# Reading a minibinder's interface with a universal stress protein

The target is a bacterial universal stress protein, a member of a family associated with surviving adverse conditions.

Target sequence: MLIPTKILVPTDFSKYSDTALAQALDIAKEYNAKVYVLHVIHETIRRTLDGYITDAEDIKKAEKDMVKTTKKNLQNQINKFPLSKEVEVFTEIANGIPAEEILNVQKEKGIDLVVISSLGRTGLAKYFIGSVARNVLKSAECPVLLTK

The binding site centres on the target's last β-strand and the helices flanking it. A 73-residue minibinder pairs one of its own strands with that strand and reaches toward the helices on either side.

Starting binder sequence: MLKNKDFKVKLSEDGKSILFEYDDGISEAPLNKNEETGLYAVIFGEAMDKIRKDDKKFDALSKLIIEQLDSLN

Computed backbone of the complex, before any changes:
Amino acid sequence: MLIPTKILVPTDFSKYSDTALAQALDIAKEYNAKVYVLHVIHETIRRTLDGYITDAEDIKKAEKDMVKTTKKNLQNQINKFPLSKEVEVFTEIANGIPAEEILNVQKEKGIDLVVISSLGRTGLAKYFIGSVARNVLKSAECPVLLTK
Amino acid sequence: MLKNKDFKVKLSEDGKSILFEYDDGISEAPLNKNEETGLYAVIFGEAMDKIRKDDKKFDALSKLIIEQLDSLN
């Protein structure tokens, strides 16, 4: 029997991650669970910024601005759902490889349910599972609810 | 019933799970339905533990589970 207390919802701000967040909020309301909405800033994006900005102080400012923008985007996504006002919702930001950071947060926060979309930003394959979701499904140490 | 070379997948009679055969038994992936959207989602839990260590079998089973889930939505 699934009785979650801490639910992790990775998001790439796509309509597919919207579906995952909606499902997680519905479950969290039913079981009075906490919801953690996570965005992983991909390592490649950070390396691209480093390549265009050479001053160390300017690099720090760009990274700080990216985190600030990400937090605003997370709050905007959460605010689209009225249920977010009835559930404890937390935002999380990590830097790195998405599947690895999702699994790290799952362990670090003691997450007992991951809710993740089968598709990400590309959304291309009807019967295909995206690489982030596949890797999380293979390695997560708790149940994973897969949405479409 | 959906099937491929390695697996056969079907919806349980009560509609609450996706069933698949593995080893010498029938396993289940429970479904969760969002009450506001009516969309189904599927839980990958302990039933998948042995299969996820074999990449080819995991991919083959996951494809059928996704196909079955899509037919519900």

All structures and effects on binding here are a model's computed guesses, not measured results. Each variant is made from the running best and compared with it.

## The loop and strands near target Asp26

Does E35K tend to improve or spoil predicted binding? Binder Glu35 sits in a loop and hydrogen bonds through its backbone to target Asp26.

It tends to improve it, and E35K is carried forward. Lys35 keeps the backbone bond, rests against Asp26 and forms a salt bridge with target Glu30. A positive side chain probably suits this acidic patch better than a negative one.

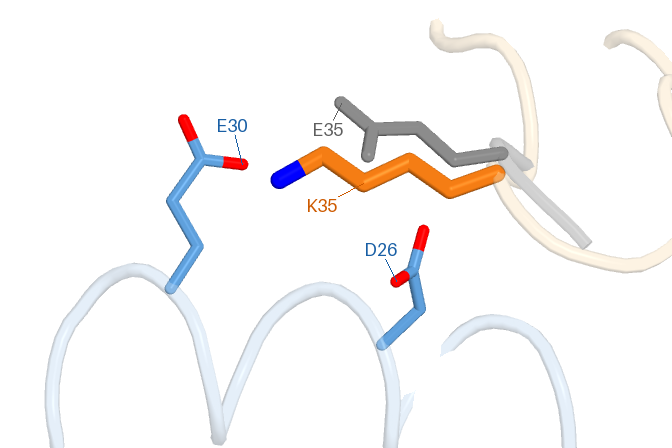
E35K beside target Asp26 and Glu30, with the old side chain in gray, the new one in orange and target residues in blue. Dashes in these pictures mark polar contacts in a single prediction; the text goes by what most predictions agree on, which may be fewer bonds.

How does predicted affinity change with N32D, G38K and D70E together? In the binder's strands, Asn32 hydrogen bonds to target Gln23 and touches target Ile27, while Gly38 has no lasting contact. Asp70, in the binder's second helix, meets target Tyr127 and pairs with target Lys148.

Predicted affinity falls sharply. The binder can no longer be placed reliably on the target, so there are no contacts to show which edit is responsible.

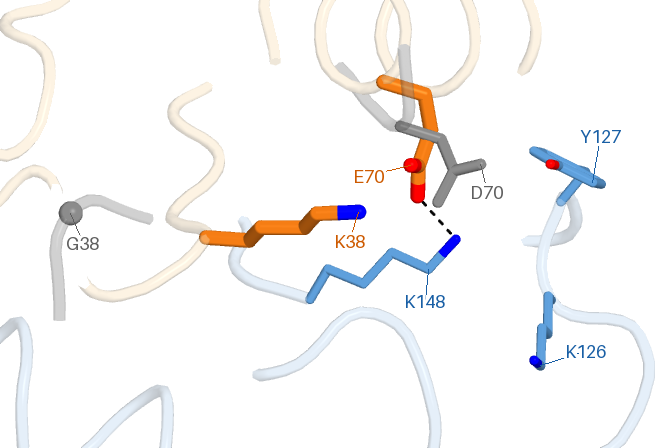
D70E and G38K, shown with target Lys126, Tyr127 and Lys148.

Should K35N be considered a gain-of-binding variant? It replaces the loop lysine that lies against target Asp26 and pairs with target Glu30.

No, it is predicted to lose a great deal of binding, and no dependable bound arrangement emerges. Asparagine is shorter than lysine and uncharged, which suggests that reach and positive charge matter here.

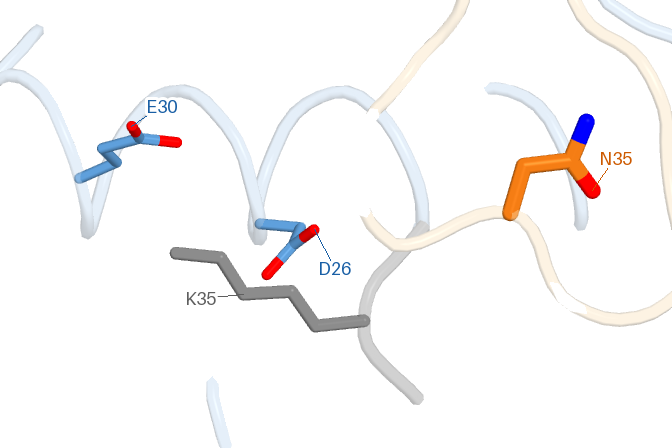
K35N laid onto the earlier design's pose, near target Asp26 and Glu30.

Should N32L, N34W and E67F go into an affinity-maturation round? Binder Asn32 contacts target Gln23 and Ile27. Its strand neighbour Asn34 hydrogen bonds to target Gln23 and the Ala22 backbone and touches Asp26, while Glu67 in the binder's second helix leans on target Tyr127.

No, they seem to undermine predicted binding severely. The binder shifts, with Trp34 lying against target Asp26, Ile27, Glu30 and Tyr31, and neither Leu32 nor Phe67 holding a contact. Binder Ala41 also leaves target Leu145 and Thr147. The new contacts may be a poor trade for the original polar fit, though no edit can be singled out.

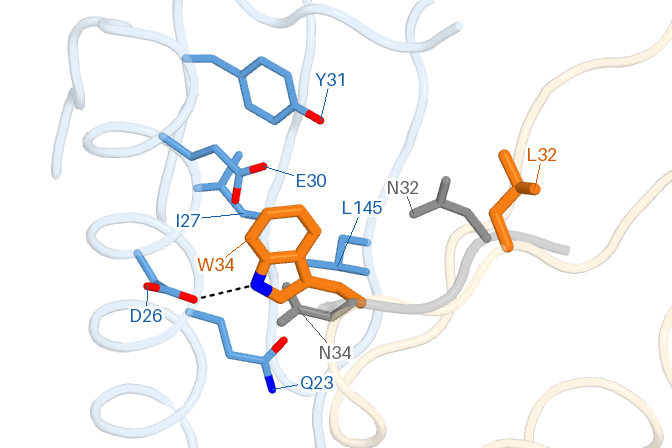
N34W and N32L, with the old binder laid onto the new pose, near target Gln23, Asp26, Ile27, Glu30 and Tyr31.

## The helix facing target Leu137 and Lys138

Does F58K give the target a stronger partner than the running best? Phe58, in the binder's second helix, nestles against target Leu137 and Lys138.

No, the prediction is a much weaker one. Lys58 touches Lys138 and bonds to its backbone, but no longer meets Leu137, and binder Asp55 loses its salt bridge to Lys138. The likely cost is giving up nonpolar packing while putting a positive charge beside another.

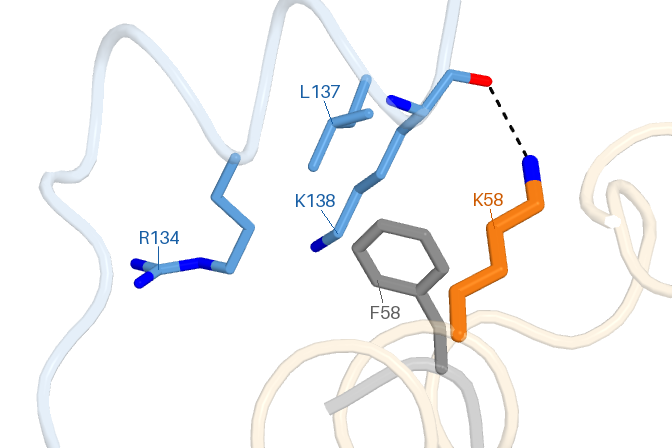
F58K beside target Arg134, Leu137 and Lys138.

Do F58R, D59K and E67D tend to improve or spoil binding in the model? Along this binder helix, Phe58 covers target Leu137 and Lys138, Asp59 forms a salt bridge with target Arg134, and Glu67 touches target Tyr127.

They spoil predicted binding badly, leaving the binder's placement uncertain. Added positive charge facing a basic patch is a plausible cause, although the edits are not tested separately.

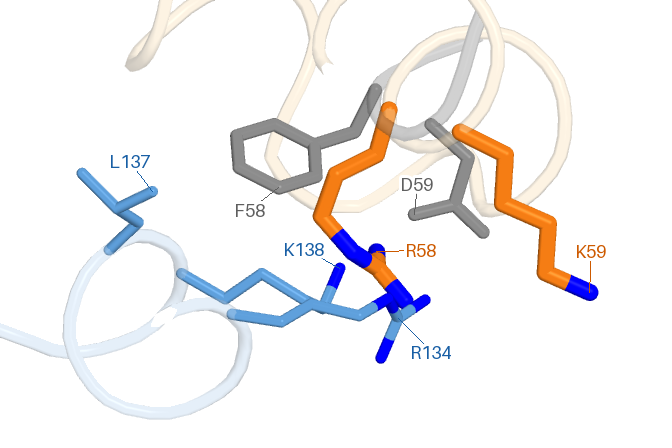
F58R and D59K laid onto the earlier design's pose, near target Arg134, Leu137 and Lys138.

## The paired strand and its surroundings

What happens to predicted affinity with I43L? Ile43 lies in the binder strand that pairs with the target, and its side chain touches target Leu145.

Predicted affinity rises, and I43L joins E35K in the running best. Leu43 reaches target Pro143 as well as Leu145. Elsewhere, binder Asn32 gains contact with Leu145 and binder Ile66 with target Lys148, while binder Arg52 loses a hydrogen bond to the target's Ala140 backbone. Moving the side chain's branch outward probably improves its fit on this nonpolar surface.

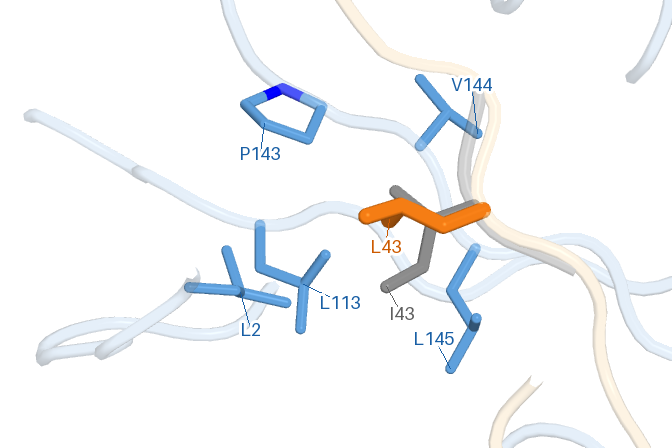
I43L among target Leu2, Leu113, Pro143, Val144 and Leu145.

Does G38K alone count as a gain-of-binding variant? Binder Gly38, early in the same strand, makes no consistent contact with the target.

No, it loses predicted binding heavily, and the model finds no convincing complex. This edit could therefore explain the earlier loss with N32D and D70E, whose own effects stay unknown. Contacts offer no explanation, but glycine may permit a backbone shape or tight fit that lysine cannot.

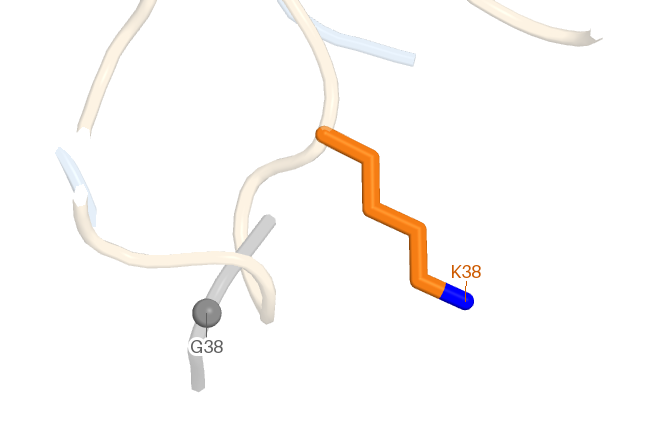
G38K laid onto the earlier design's pose, with no target residue close enough to draw.

Do E36Q, R52K and I66V belong in an affinity-maturation round? Binder Glu36, in the loop, only grazes target Leu83. Arg52, in the binder's first helix, bonds to the target's Leu137 backbone and engages Lys138. Ile66, in the second helix, touches target Ile129, Leu146 and Lys148.

Yes, they seem to boost predicted binding, and all three are carried forward. Gln36 settles against Leu83, Lys52 keeps Lys138 but drops the Leu137 bond, and Val66 keeps Ile129 and Lys148 but leaves Leu146. Target Gln23 trades its hydrogen bond with binder Asn34 for one with the binder's Leu39 backbone. A neutral side chain may sit more easily beside Leu83, but the credit belongs to the set.

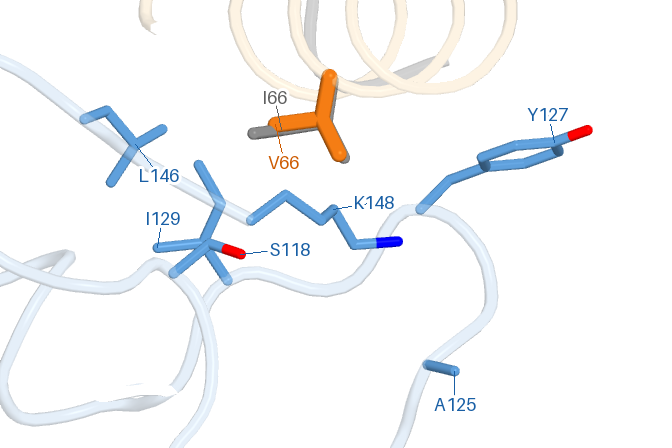
I66V near target Tyr127, Ile129, Leu146 and Lys148.

Does L39V make a stronger partner than the running best? Binder Leu39, in the paired strand, hydrogen bonds through its backbone to target Gln23.

No, it is modelled as a far weaker one. Val39 instead forms a backbone bond with target Leu146, and binder Leu69 gains contact with target Lys148. These contacts do not readily explain so large a loss, though the change of partner hints that the strand sits differently.

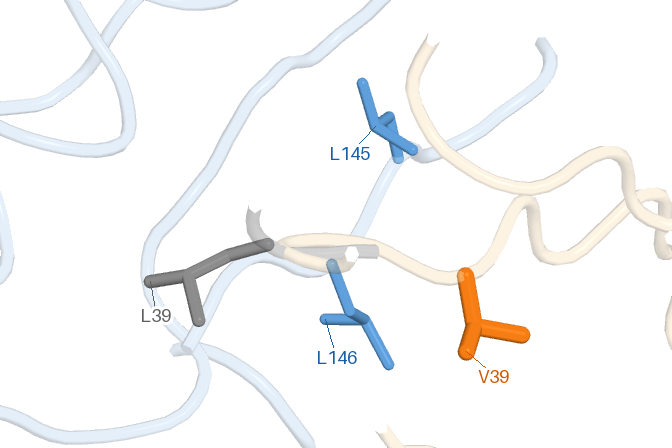
L39V, with the old binder laid onto the new pose, beside target Leu145 and Leu146.

## The flanks of the interface

Do K35A, D55E and E67S tend to help or harm predicted binding? Binder Lys35 engages target Asp26 and Glu30. In the binder's second helix, Asp55 pairs with target Lys138, and Glu67 now has no persistent contact.

They harm it greatly, and the binder finds no reliable position. Removing the Glu30 salt bridge is a likely contributor, as K35N suggests, but the other edits may add to the loss.

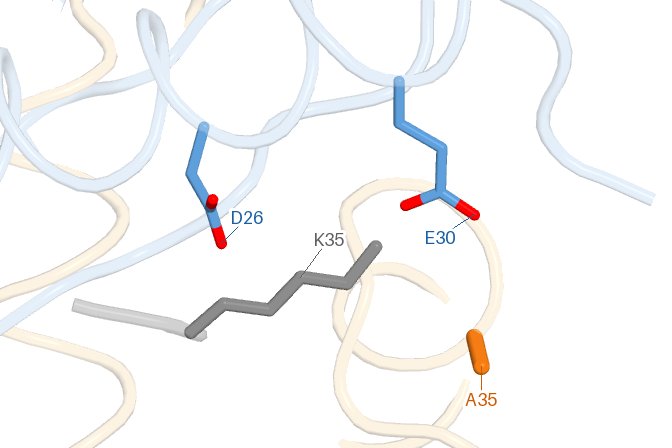
K35A laid onto the earlier design's pose, beside target Asp26 and Glu30.

How does predicted affinity respond to K35R, L39Y and V66T? Binder Lys35 meets target Asp26 and Glu30, the binder's Leu39 backbone bonds to target Gln23, and binder Val66 touches target Ile129 and Lys148.

Predicted affinity falls steeply, and the binder docks differently. Arg35 pairs with target Asp58 and Asp65, close to the like charge of target Lys61. Tyr39 lies among target Leu49, Tyr52, Ile53 and Ala62, while Thr66 holds no contact. Keeping a positive charge at binder position 35 is apparently not enough to preserve the interface in this combination.

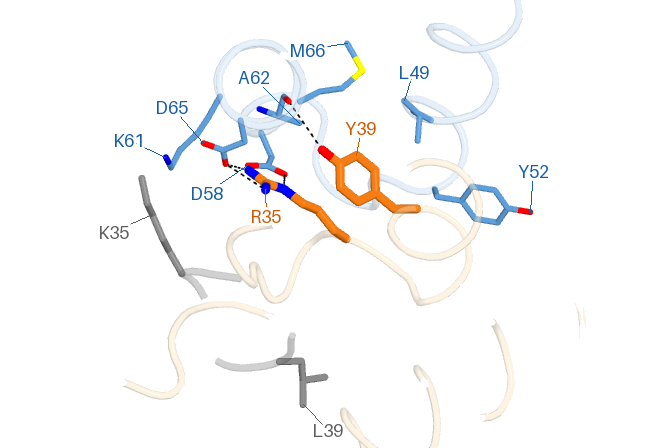
K35R and L39Y, with the old binder laid onto the new pose, near target Leu49, Tyr52, Asp58, Lys61, Ala62 and Asp65.

Is K63Y a gain-of-binding variant? Lys63, in the binder's second helix, has no regular partner on the target.

No, predicted binding is about the same, and the running best stays. Tyr63 does rest on target Tyr127, but this peripheral contact perhaps adds too little to matter.

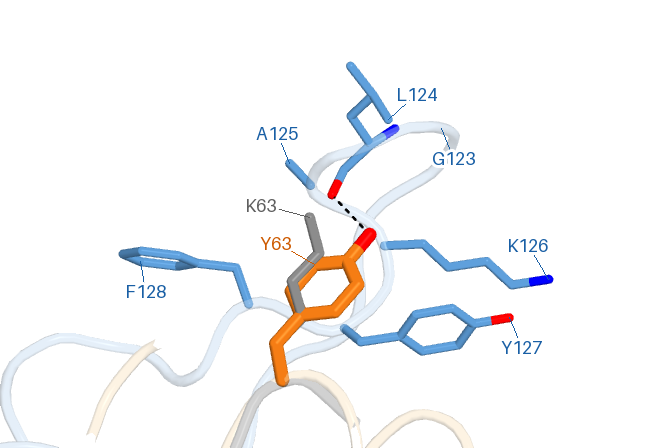
K63Y beside the target stretch from Gly123 to Phe128, including Tyr127.

## The nonpolar centre

Should Q36M, A41V and L69E advance to affinity maturation? Binder Gln36 touches target Leu83, and Ala41 in the binder's paired strand fits against target Gln23, Leu145 and Thr147. Leu69, in its second helix, just brushes target Leu146, Thr147 and Lys148.

No, they seem to weaken predicted binding drastically, with no trustworthy bound structure. Valine may crowd the space that alanine fills, but the edits cannot be told apart here.

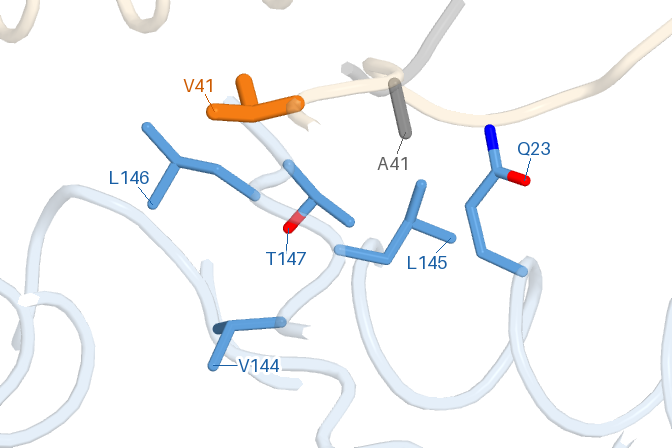
A41V laid onto the earlier design's pose, near target Gln23, Leu145 and Thr147.

Do F44V, F58V and E67Q offer the target a stronger partner? Binder Phe44, in the paired strand, covers target Leu137 and Leu146 and shares a backbone bond with target Val144. Binder Phe58 meets target Leu137 and Lys138, while binder Glu67 has no stable contact.

No, a much weaker partner is predicted. Val44 keeps the backbone bond and Leu137 but loses Leu146, and Val58 loses Leu137. Binder Lys52 also gives up its backbone bond to Lys138. Gln67 gains target Tyr127 and binder Ser62 gains target Ile129, which probably cannot make up for the packing lost with the aromatic rings.

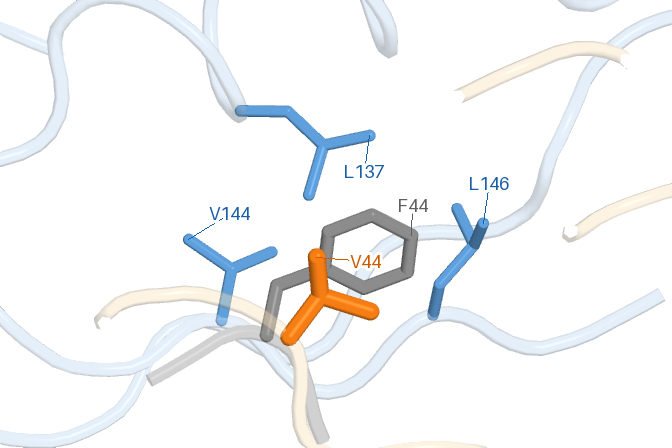
F44V beside target Leu137, Val144 and Leu146.

Does F58W tend to improve or spoil predicted binding? It enlarges the binder ring that lies on target Leu137 and Lys138.

It tends to spoil it, by a wide margin. Trp58 keeps both contacts, touches target Arg134 and bonds to its backbone, yet binder Asn32, across the interface, loses its hydrogen bond to target Gln23. The local contacts do not explain the loss, though the bulkier ring may nudge the whole binder out of position.

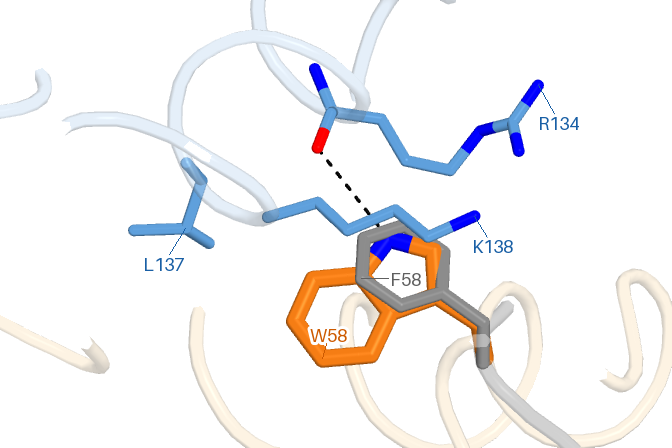
F58W, with the old binder laid onto the new pose, beside target Arg134, Leu137 and Lys138.

What does L43Y do to predicted affinity? In the running best, Leu43 of the binder's paired strand touches target Leu2, Pro143 and Leu145.

Predicted affinity holds roughly steady, and leucine is kept. Tyr43 retains Leu2 and Leu145 and exchanges Pro143 for target Leu113. Target Gln23 regains binder Asn34 but loses binder Leu39. These trades appear to cancel out.

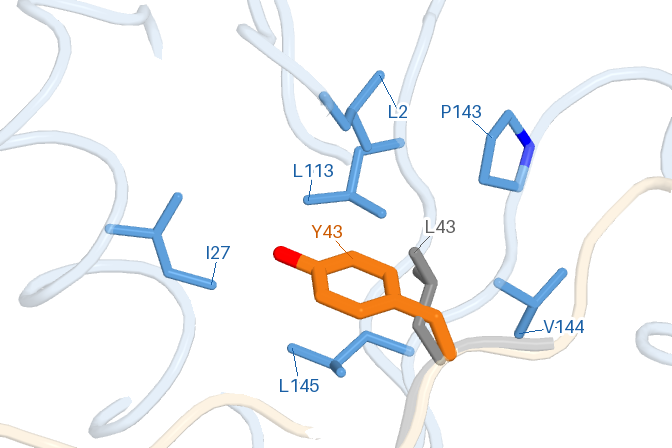
L43Y among target Leu2, Leu113, Pro143 and Leu145.

## The whole interface

The best design overall carries E35K, E36Q, I43L, R52K and I66V. It is predicted to bind far better than the starting design, and its interface is modelled with confidence.

Final binder sequence: MLKNKDFKVKLSEDGKSILFEYDDGISEAPLNKNKQTGLYAVLFGEAMDKIKKDDKKFDALSKLIVEQLDSLN

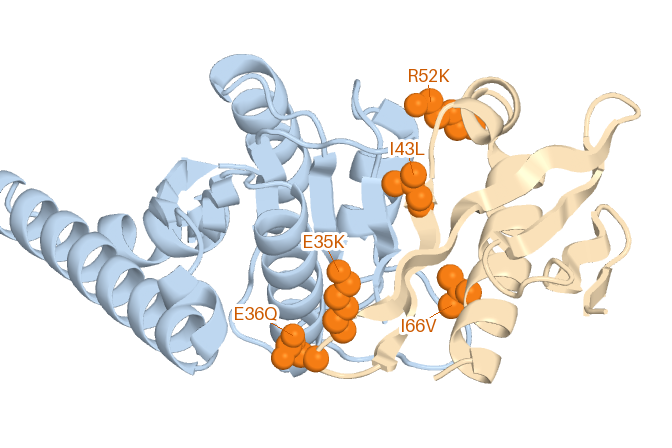
The final complex, with the target in pale blue, the binder in pale orange and side chains that differ from the start as orange spheres.

The predictions favor a binder strand whose backbone, at Val42 and Phe44, pairs with target Leu146 and Val144. At binder position 43, leucine does better than isoleucine, and tyrosine does about as well as leucine. Phenylalanine is preferred at binder position 58, against target Leu137, where lysine and tryptophan each cost a great deal. A small Ala41 and an aromatic Phe44 also look worth keeping in the binder, though that evidence comes only from combined edits.

On the flanks, the predictions favor complementary charges. The clearest case is binder Lys35 facing target Asp26 and Glu30. Opposite it, the best design retains binder Asp55, Asp59 and Asp70 against target Lys138, Arg134 and Lys148, respectively. Binder Gln36, Lys52 and Val66 are supported as a group.

The predictions argue against adding positive charge opposite target Arg134 and Lys138. They also favor keeping binder Gly38 and Leu39, where single edits sharply reduce modelled binding even though neither residue holds the target through a side chain.